Designing an antibody Fv against the UPF0102 protein CW354_07245

The target, UPF0102 protein CW354_07245 from Parvularculaceae: MTPGAETDRRRRAERGGRRAEFLASLTLMLKGFAILERRFKTPAGEIDLIAKRGPLLVFAKVKARGTADQAVEAVTASARRRIERAAGLFLARRAHLAECVMRYDILAVSGLRVRHKPDAWREGE

The starting binder, an antibody Fv with heavy and light chains: VH: QVQLVQSGAEVKKPGASVKVSCKASGYTSFIYIMHWVRQAPGQGLEYMGWINPNIGLTNYAQKFQGRVTMTRDTSISTVYMEVRRLRSDDTAVYYCATGGEGRRVWGQGTLVTVSS VL: DIVMTQSPSSLSASVGDRVTITCRASQNIDKYLHWYQHEPGKAPKLLIYAASNLGGGVTSRFSGSGSGTDFTLTISTLQPEDFATYYCLQHHSNPRTFGGGTKVDIK

The two are predicted to dock like this:
């Protein structure tokens, strides 16, 4: 395998991920959410999208899966813990946002189709 | 109308643990974070941290990190706050409170006395 | 942690007086400050949220002002039920922190 082939595969995966994130964010915006952050990165973890609609604050994971159930199964316990830690760090200097109703969501993206699983998991459940 | 009812007063020895419950009643009691605040005799109010009972996310003040655990049981609309390795200076009235910005409902307070 | 410094720590006043209490933050907290009233043996009561907005059911004798680092609570005409201790609380950054309190006593 040549180095150029590995680079091209990585670029294609990166473009696919950006397209899925874009479609997920568009879906949330059409549902009335304002997007606060995209690819929010911390030393403890990363959140694909952070969005707000009135008193509701959503921490969303985007997965390339055909159904919401498949996407939920693909989000591991480890991935959930990393998202939870990143949410804590997001709120560290935004303490007023902690007054919002909070939710973890998953968006499953397949082609142009986006399936939204609201309230996909809760900490310790 | 949201109401918060806390568990009763407790007397503990140093080194023990205490777990205070805060039970919510009312239609909207579990959509906002639950705050925990305490007041030692003759002292001001001290913020301890919060738990979001819906998703379980917590935040603890650094002073309490490692000694305090907040949990919830959504089936009975109850939040718990546990303080471990109690010291005499943990003697205080402990309050839970909830509500969105601009609204605050408080529990009645729970006196925890730590004495040898 | 953000340090909240209240002044004065105590004051004596008569019914009918105008009372002013100040709170200073150790860093810019924008408008993210609450004021609480507290009587021993009772739960605290939210008076002012986000620096200047009245809490639910709070009489308009109370008002709040300020932003950034300097904040003021004003009681326009002190009433018998207003003799209590008042606290500011910042909710700009975690952990949330109270000021040291201002006790308002009968003169």
């Amino acid at each position: 395998m040549t180095p150029g082939a590995e680079t091209d595969r990585r670029r294609r995966a990166e473009r696919g991920g950006r397209r899925a994130e874009f479609l997920a964010s568009l879906t949330l915006m059409l549902k009335g959410f304002a997007i606060l952050e995209r690819r929010f990165k911390t030393p403890a973890g990363e959140i694909d999208l952070i969005a707000k609609r009135g008193p509701l604050l959503v921490f969303a994971k985007v997965k390339a899966r055909g159904t919401a159930d498949q996407a939920v199964e693909a989000v591991t316990a480890s991935a959930r813990r990393r998202i939870e830690r990143a949410a804590g760090l997001f709120l560290a200097r935004r303490a007023h946002l902690a007054e919002c109703v909070m939710r973890y969501d998953i968006l499953a993206v397949s082609g142009l189709r986006v399936r939204h699983k609201p309230d996909a998991w809760r900490e310790g459940e | 109308q949201v109401q918060l009812v806390q568990s009763g007063a407790e007397v503990k020895k140093p080194g023990a643990s205490v777990k205070v419950s805060c039970k919510a009643s009312g239609y909207t009691s579990f959509i906002y974070i639950m705050h925990w605040v305490r007041q030692a005799p003759g002292q001001g109010l001290e913020y301890m941290g919060w738990i979001n009972p819906n998703i379980g996310l917590t935040n603890y003040a650094q002073k309490f990190q490692g000694r305090v655990t907040m949990t919830r049981d959504t089936s009975i609309s109850t939040v718990y706050m546990e303080v471990r390795r109690l010291r005499s200076d943990d003697t205080a009235v402990y309050y839970c409170a909830t509500g969105g910005e601009g609204r605050r409902v408080w529990g009645q307070g729970t006196l925890v006395t730590v004495s040898s | 942690d953000i340090v909240m410094t209240q002044s004065p720590s105590s004051l004596s006043a008569s019914v009918g007086d105008r009372v002013t209490i100040t709170c200073r933050a150790s860093q810019n907290i924008d408008k993210y400050l609450h004021w609480y009233q507290h009587e021993p043996g009772k739960a605290p009561k939210l008076l002012i949220y986000a620096a200047s907005n009245l809490g639910g059911g709070v009489t308009s004798r109370f008002s709040g002002s300020g932003s950034g680092t300097d904040f003021t609570l004003t009681i326009s005409t002190l009433q018998p039920e207003d003799f209590a201790t008042y606290y500011c609380l910042q909710h700009h950054s975690n952990p949330r922190t109270f000021g040291g309190g201002t006790k308002v006593d009968i003169k």

Numbering runs sequentially along each chain and does not follow an antibody scheme. All structures and binding outcomes here are computed predictions, and none comes from an experiment.

The site spans a helical stretch of the target from Glu84 to Ala98, a short loop carrying Glu99, a strand from Val101 to Tyr104, and a loop near the C-terminus. In the starting design, the light chain's CDR-L3 loop hydrogen-bonds to the backbone of the helical stretch, while light Arg96 and heavy Arg104 form salt bridges with target Glu99. In CDR-H2, heavy Trp50, Asn52 and Ile55 gather around target Met102, and heavy Asn54 hydrogen-bonds to target Arg122.

The first variant makes light S93E and N94F, which probably leave the binder holding the target more tightly. In CDR-L3, light Asn94 donated a hydrogen bond to the backbone of target Leu91. Phenylalanine gives that up and lies against target Ala92, keeping the backbone hydrogen bond to it. Light Glu93, like the serine before it, only grazes the helix, and heavy Asn59 gains a hydrogen bond to the backbone of target Gly88. Covering a small nonpolar residue with a ring may explain the gain, though neither edit is tested alone. Both are carried forward.

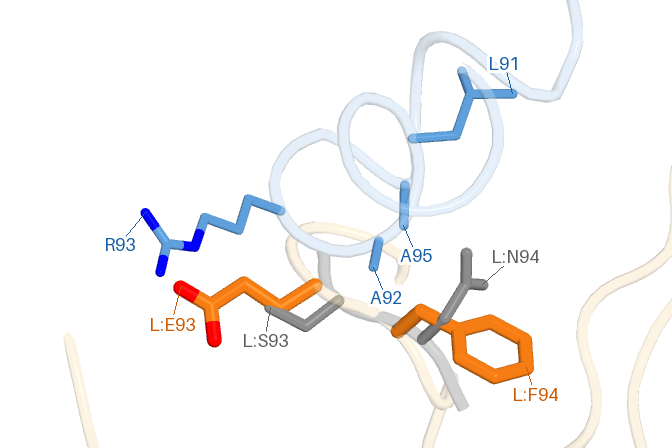
Light N94F and S93E beside target Leu91, Ala92, Arg93 and Ala95, with old side chains in gray, new ones in orange and target residues in blue. Each close-up shows one of several predicted models, with close polar atoms joined by dashes; some don't hold up in repeat predictions, and the text doesn't count them.

The variant with heavy I33V and I55W and light R96T looks, in prediction, like a far worse binder than the best design so far. Heavy Ile55 rested on target Met102 and Tyr104 and paired its backbone with that of target Glu123. Tryptophan reaches further, to target Phe59, but loses the pairing. Light Thr96 cannot keep the salt bridge to target Glu99 or the hydrogen bond to target Ala95, and heavy Val33 hardly reaches target Ala98. Any of these losses could contribute, and the edits are dropped.

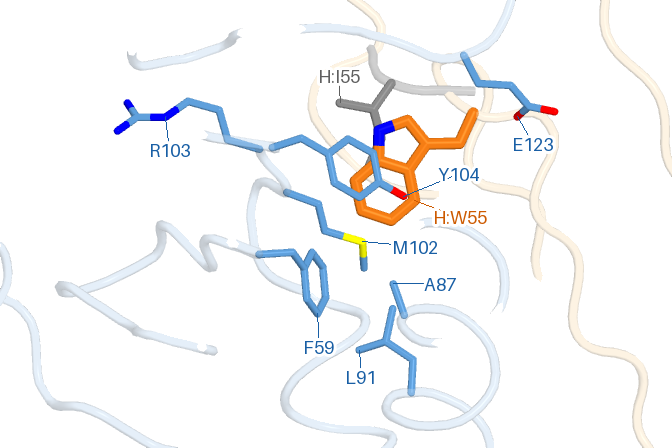
Heavy I55W among target Phe59, Met102, Tyr104 and Glu123.

Heavy I55L, G56A and G99W: a far worse predicted binder. The variant cannot be placed reliably on the target, so there are no new contacts to interpret. Heavy Gly56 and Gly99 only brushed target Glu123 and Glu99, respectively. Glycine can matter by leaving room or permitting a tight turn, but that remains a guess here.

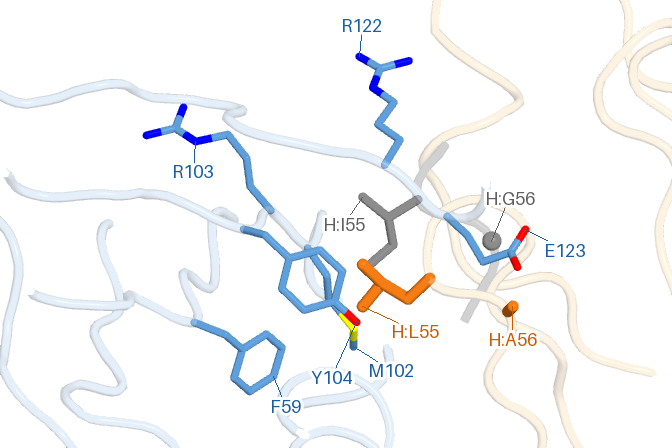
Heavy I55L and G56A near target Met102, Tyr104, Arg122 and Glu123.

Heavy I55Y and N59G probably leave the binder holding the target much less tightly. Again, no dependable bound structure emerges. The edits put a bulky ring where isoleucine fitted against target Met102 and Tyr104, and remove the amide that bonded to the backbone of target Gly88. Either could be costly.

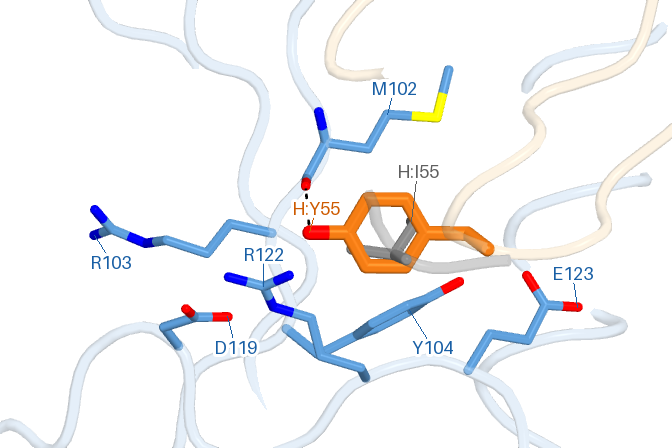
Heavy I55Y near target Met102, Tyr104 and Glu123.

The heavy I33A and light H92N variant looks like a better predicted binder than the best design so far. Heavy Ala33, in CDR-H1, has less contact with target Ala98 than isoleucine did, and light Asn92 keeps the backbone hydrogen bond to target Ala95. The gains appear elsewhere: light Glu93 forms a salt bridge with target Arg93, and heavy Asn54 regains a hydrogen bond to the backbone of target Met102. Smaller side chains may let their neighbours settle more favorably. Both edits are kept.

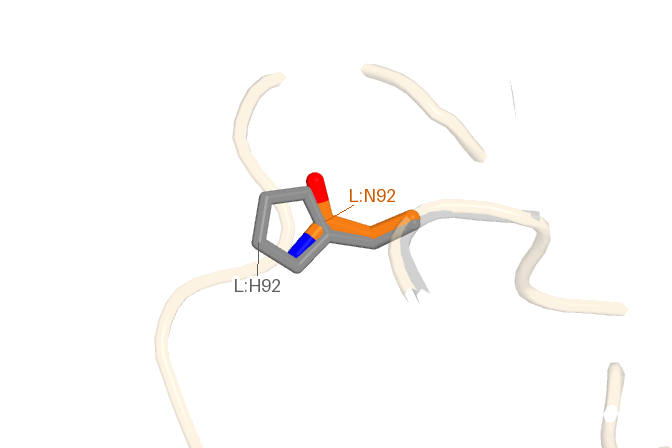
Light H92N, with no target residue near enough to be drawn.

Heavy I55V and L57M with light H91Q: a worse binder, by prediction. Heavy Val55 retains isoleucine's contacts, and light Gln91 retains those with target His96. Heavy Met57 spreads over more of the target, including Leu91 and Met102, but lacks the hydrogen bond that leucine's backbone made to target Glu123. Heavy Asn59 also lets go of target Gly88. The wider contact apparently does not repay what is lost.

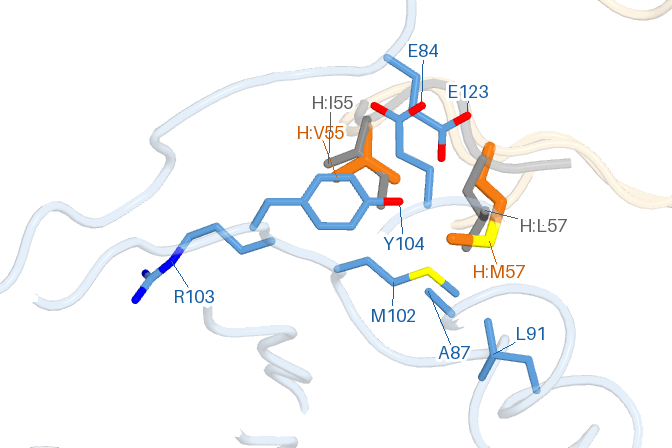
Heavy L57M and I55V with target Ala87, Leu91, Met102, Tyr104 and Glu123.

Heavy N54D and I55D are expected to weaken binding greatly, and the variant has no trustworthy placement. Aspartate lacks the amide with which heavy Asn54 donated a hydrogen bond to the backbone of target Met102. At heavy position 55, it would bring negative charge to a largely nonpolar patch beside acidic target Glu123. These costs plausibly outweigh any attraction to target Arg122.

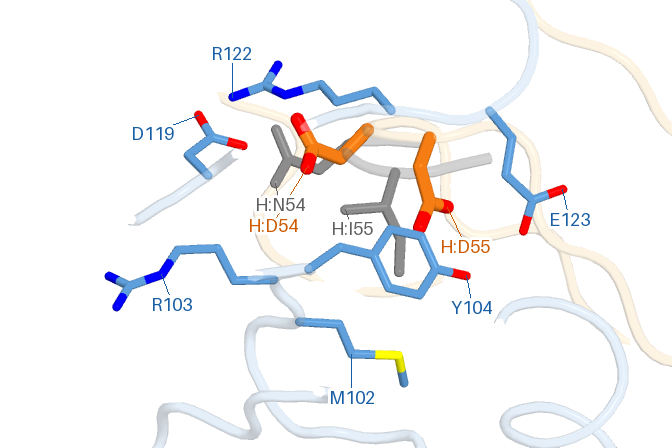
Heavy N54D and I55D, overlaid on the earlier design's pose, near target Met102, Tyr104, Arg122 and Glu123.

The variant with heavy N52S and G100F and light H91N is modelled as a better binder than the best design so far. Heavy Gly100, in CDR-H3, made no lasting contact, whereas phenylalanine lies against target Pro55, Glu99 and Cys100. The smaller heavy Ser52 and light Asn91 keep their predecessors' contacts with target Met102 and His96, respectively. Nearby, heavy Tyr32 meets target Pro55, heavy Ala33 meets target Glu99, and heavy His35 hydrogen-bonds to the backbone of target Ala98, although heavy Leu57 and Asn59 lose hydrogen bonds. Aromatic rings pack well against proline, which makes the phenylalanine an appealing explanation, but its share is not isolated. All three edits are carried forward.

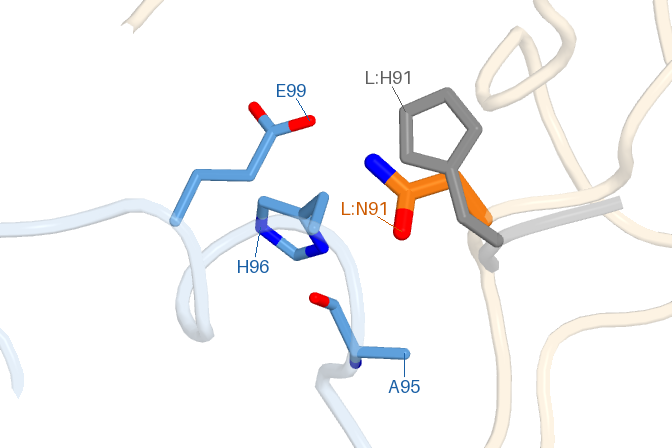
Light H91N beside target Ala95, His96 and Glu99.

Heavy S52N and L57Y with light N91G: a far worse binder in the computation. Light Gly91 keeps its backbone hydrogen bond to target His96 but has no side chain to lay against it. Heavy Tyr57 touches target Gly88 in place of Ala87, while heavy Asn52 still meets target Met102. The contacts just gained by heavy Tyr32, Ala33 and His35 disappear. Heavy Glu101 gains a backbone hydrogen bond to target Glu99, but their negative charges come close and may repel.

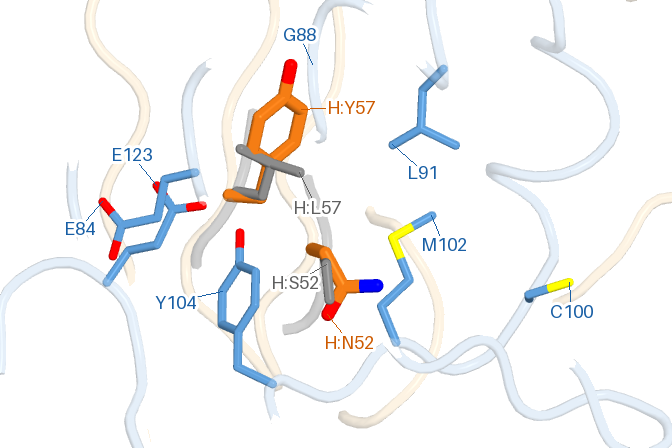
Heavy L57Y and S52N with target Gly88, Leu91, Met102 and Tyr104.

Heavy R104T and light N91Q probably leave the binder holding the target about as tightly as before. Light Gln91 preserves the contacts with target His96. Heavy Thr104 loses the salt bridge to target Glu99, as does light Arg96, while the backbone of heavy Glu101 picks up a hydrogen bond to that glutamate. Salt bridges can be worth little overall, since charged groups give up water to form them, and that may be so here. The best design so far is unchanged.

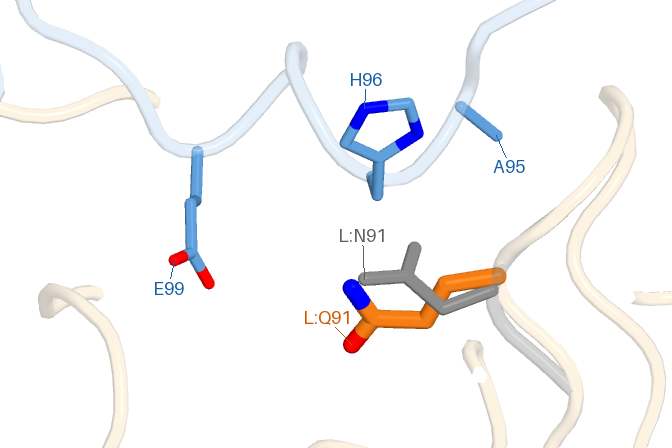
Light N91Q beside target Ala95, His96 and Glu99.

The light Y32H and R96Y variant looks neither better nor worse in predicted binding than the best design so far. Light His32, in CDR-L1, still offers a ring to target His96. Light Tyr96 trades the salt bridge with target Glu99 for packing against target Ala95, and still hydrogen-bonds to that alanine's backbone. This may offset the contacts lost by heavy Tyr32, Ala33 and His35. Neither edit is kept.

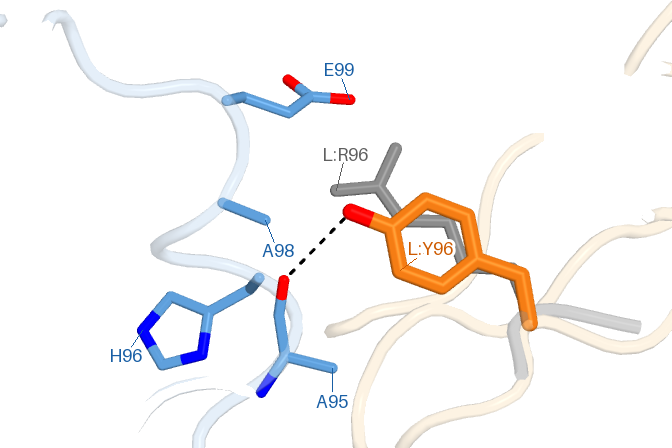
Light R96Y with target Ala95, His96, Ala98 and Glu99.

Heavy I55W with light Y32T and N92E: a much poorer predicted binder. With no reliable bound structure, the contacts cannot say why. The edits enlarge the side chain facing target Met102, Arg103 and Tyr104, remove the ring beside target His96, and add a charge where the binder's backbone met target Ala95.

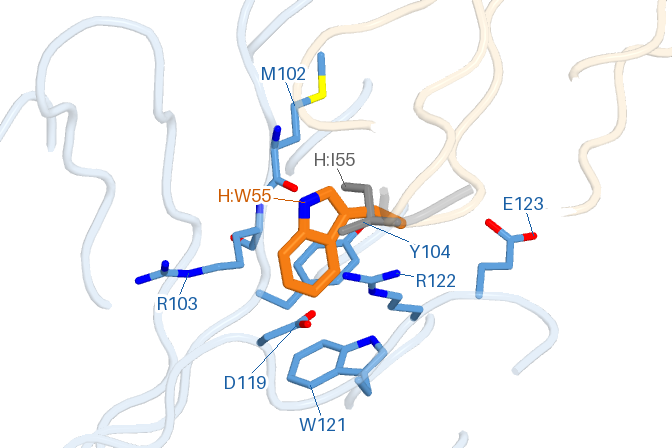
Heavy I55W, overlaid on the earlier design's pose, near target Met102, Arg103, Tyr104 and Glu123.

Heavy A33I with light N91H and N92H probably leaves the binder holding the target less tightly. All three edits restore starting residues. Heavy Ile33 adds contact with target Ala98, but heavy His35 loses its packing there, and heavy Tyr32 and Ser52 part from target Pro55 and Met102. Both histidines keep their backbone hydrogen bonds, though light His91 does not pack against target His96. This supports the idea that the smaller residues, as a group, let their neighbours fit.

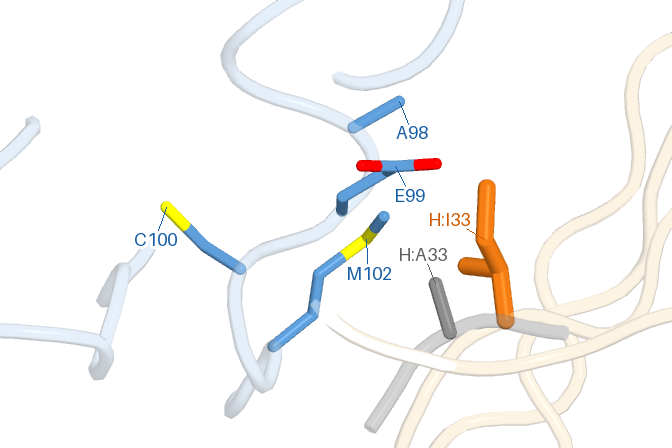
Heavy A33I beside target Ala98, Glu99, Cys100 and Met102.

The variant with heavy W50F and L57N and light F94Y looks like a far worse predicted binder than the best design so far. The smaller ring of heavy Phe50 no longer reaches target Leu91, and polar heavy Asn57 leaves target Ala87 for Glu123. Light Tyr94 adds contact with target Ala95 and Ala98, but light Glu93 loses its salt bridge, and heavy Arg72 its hydrogen bond to the backbone of target Glu123. Uncovering the helix's nonpolar face is one likely cost.

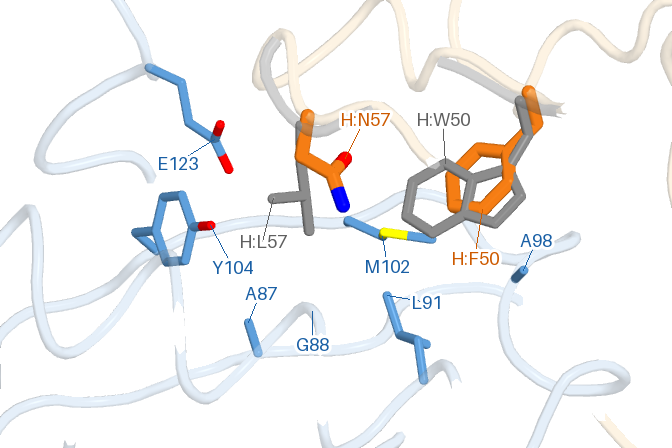
Heavy L57N and W50F with target Ala87, Leu91, Ala98, Met102 and Glu123.

Heavy A33W and I55Y with light F94H: a far worse binder, as modelled. Heavy Trp33 makes broad contact, including with target Leu91 and Met102, but heavy Trp50 loses those same partners, as if displaced. Heavy Tyr55 leaves the target strand and holds only Glu123. Light His94 hydrogen-bonds to the backbone of target Leu91 but loses the backbone pairing with target Ala92. A new side chain can look well connected while the interface around it suffers.

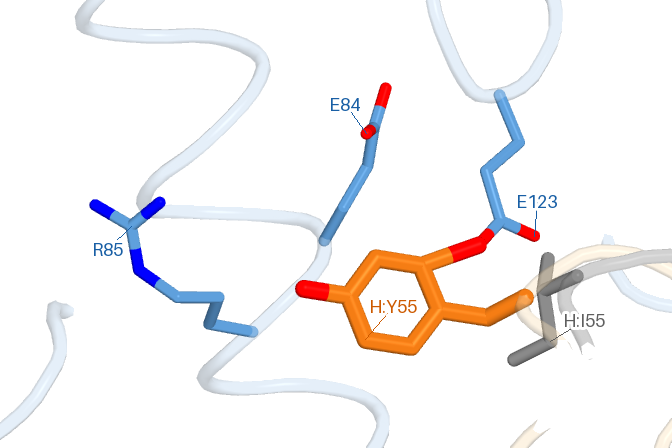
Heavy I55Y, with the old binder overlaid on the new pose, near target Glu84, Arg85 and Glu123.

Heavy N54Y and I55W are predicted to leave the binder holding the target much less tightly. Heavy Tyr54 still hydrogen-bonds to target Arg122 but no longer to the backbone of target Met102. Heavy Trp55 touches target Met102 and Tyr104 without the backbone pairing to target Glu123, and heavy Ala33 and His35 lose contacts too. The large rings seem to keep CDR-H2 from aligning with the target's backbone.

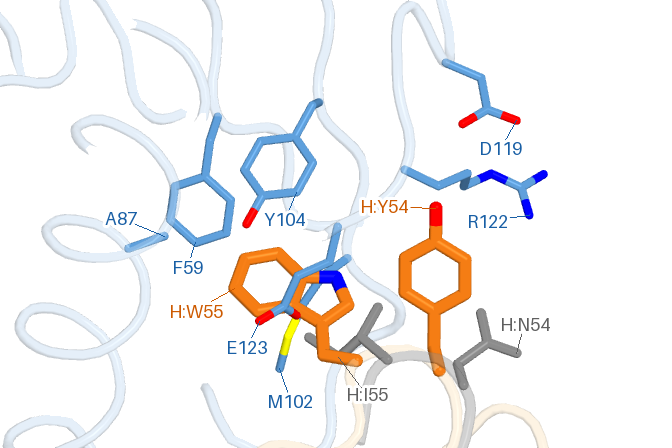
Heavy I55W and N54Y, with the old binder overlaid on the new pose, among target Met102, Tyr104, Arg122 and Glu123.

The best design overall carries heavy I33A, N52S and G100F and light H91N, H92N, S93E and N94F. It is predicted to bind far better than the starting design, and its interface is modelled with confidence.

Its sequence: VH: QVQLVQSGAEVKKPGASVKVSCKASGYTSFIYAMHWVRQAPGQGLEYMGWISPNIGLTNYAQKFQGRVTMTRDTSISTVYMEVRRLRSDDTAVYYCATGFEGRRVWGQGTLVTVSS VL: DIVMTQSPSSLSASVGDRVTITCRASQNIDKYLHWYQHEPGKAPKLLIYAASNLGGGVTSRFSGSGSGTDFTLTISTLQPEDFATYYCLQNNEFPRTFGGGTKVDIK

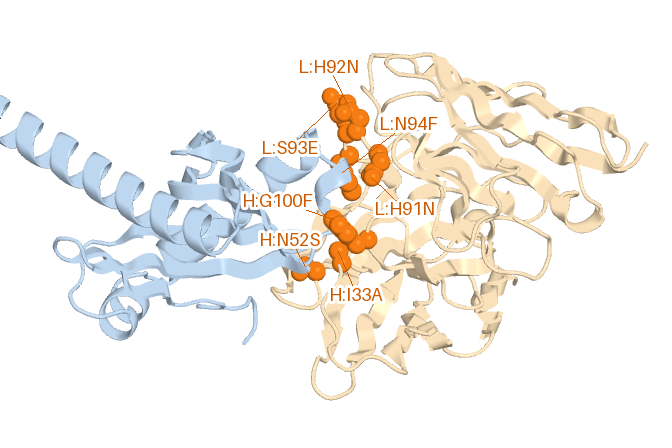
The whole final complex, with the target in pale blue, the binder in pale orange and side chains that differ from the start as orange spheres.

The predictions favor a binder that hydrogen-bonds to this target's exposed backbone and covers the nonpolar surface beside it. Around target Met102, that means an amide at heavy Asn54 and a compact, branched hydrophobic side chain at heavy Ile55, with heavy Trp50 and Leu57 covering target Leu91 and Ala87. Every variant that replaces heavy Ile55 fares worse, the one with valine least so, although each carries other edits too.

Elsewhere, the favored combination has aromatic rings at heavy position 100, against target Pro55, and light position 94, against target Ala92. It has small side chains at heavy positions 33 and 52, amides at light positions 91 and 92, where the backbone bonds to target His96 and Ala95, and light Glu93 facing target Arg93. The salt bridges to target Glu99 appear replaceable. With the caution that these edits come in groups, the predictions argue against large rings or acids at heavy positions 54 and 55, bulk at heavy position 33, and giving up the packing on target Leu91 or His96.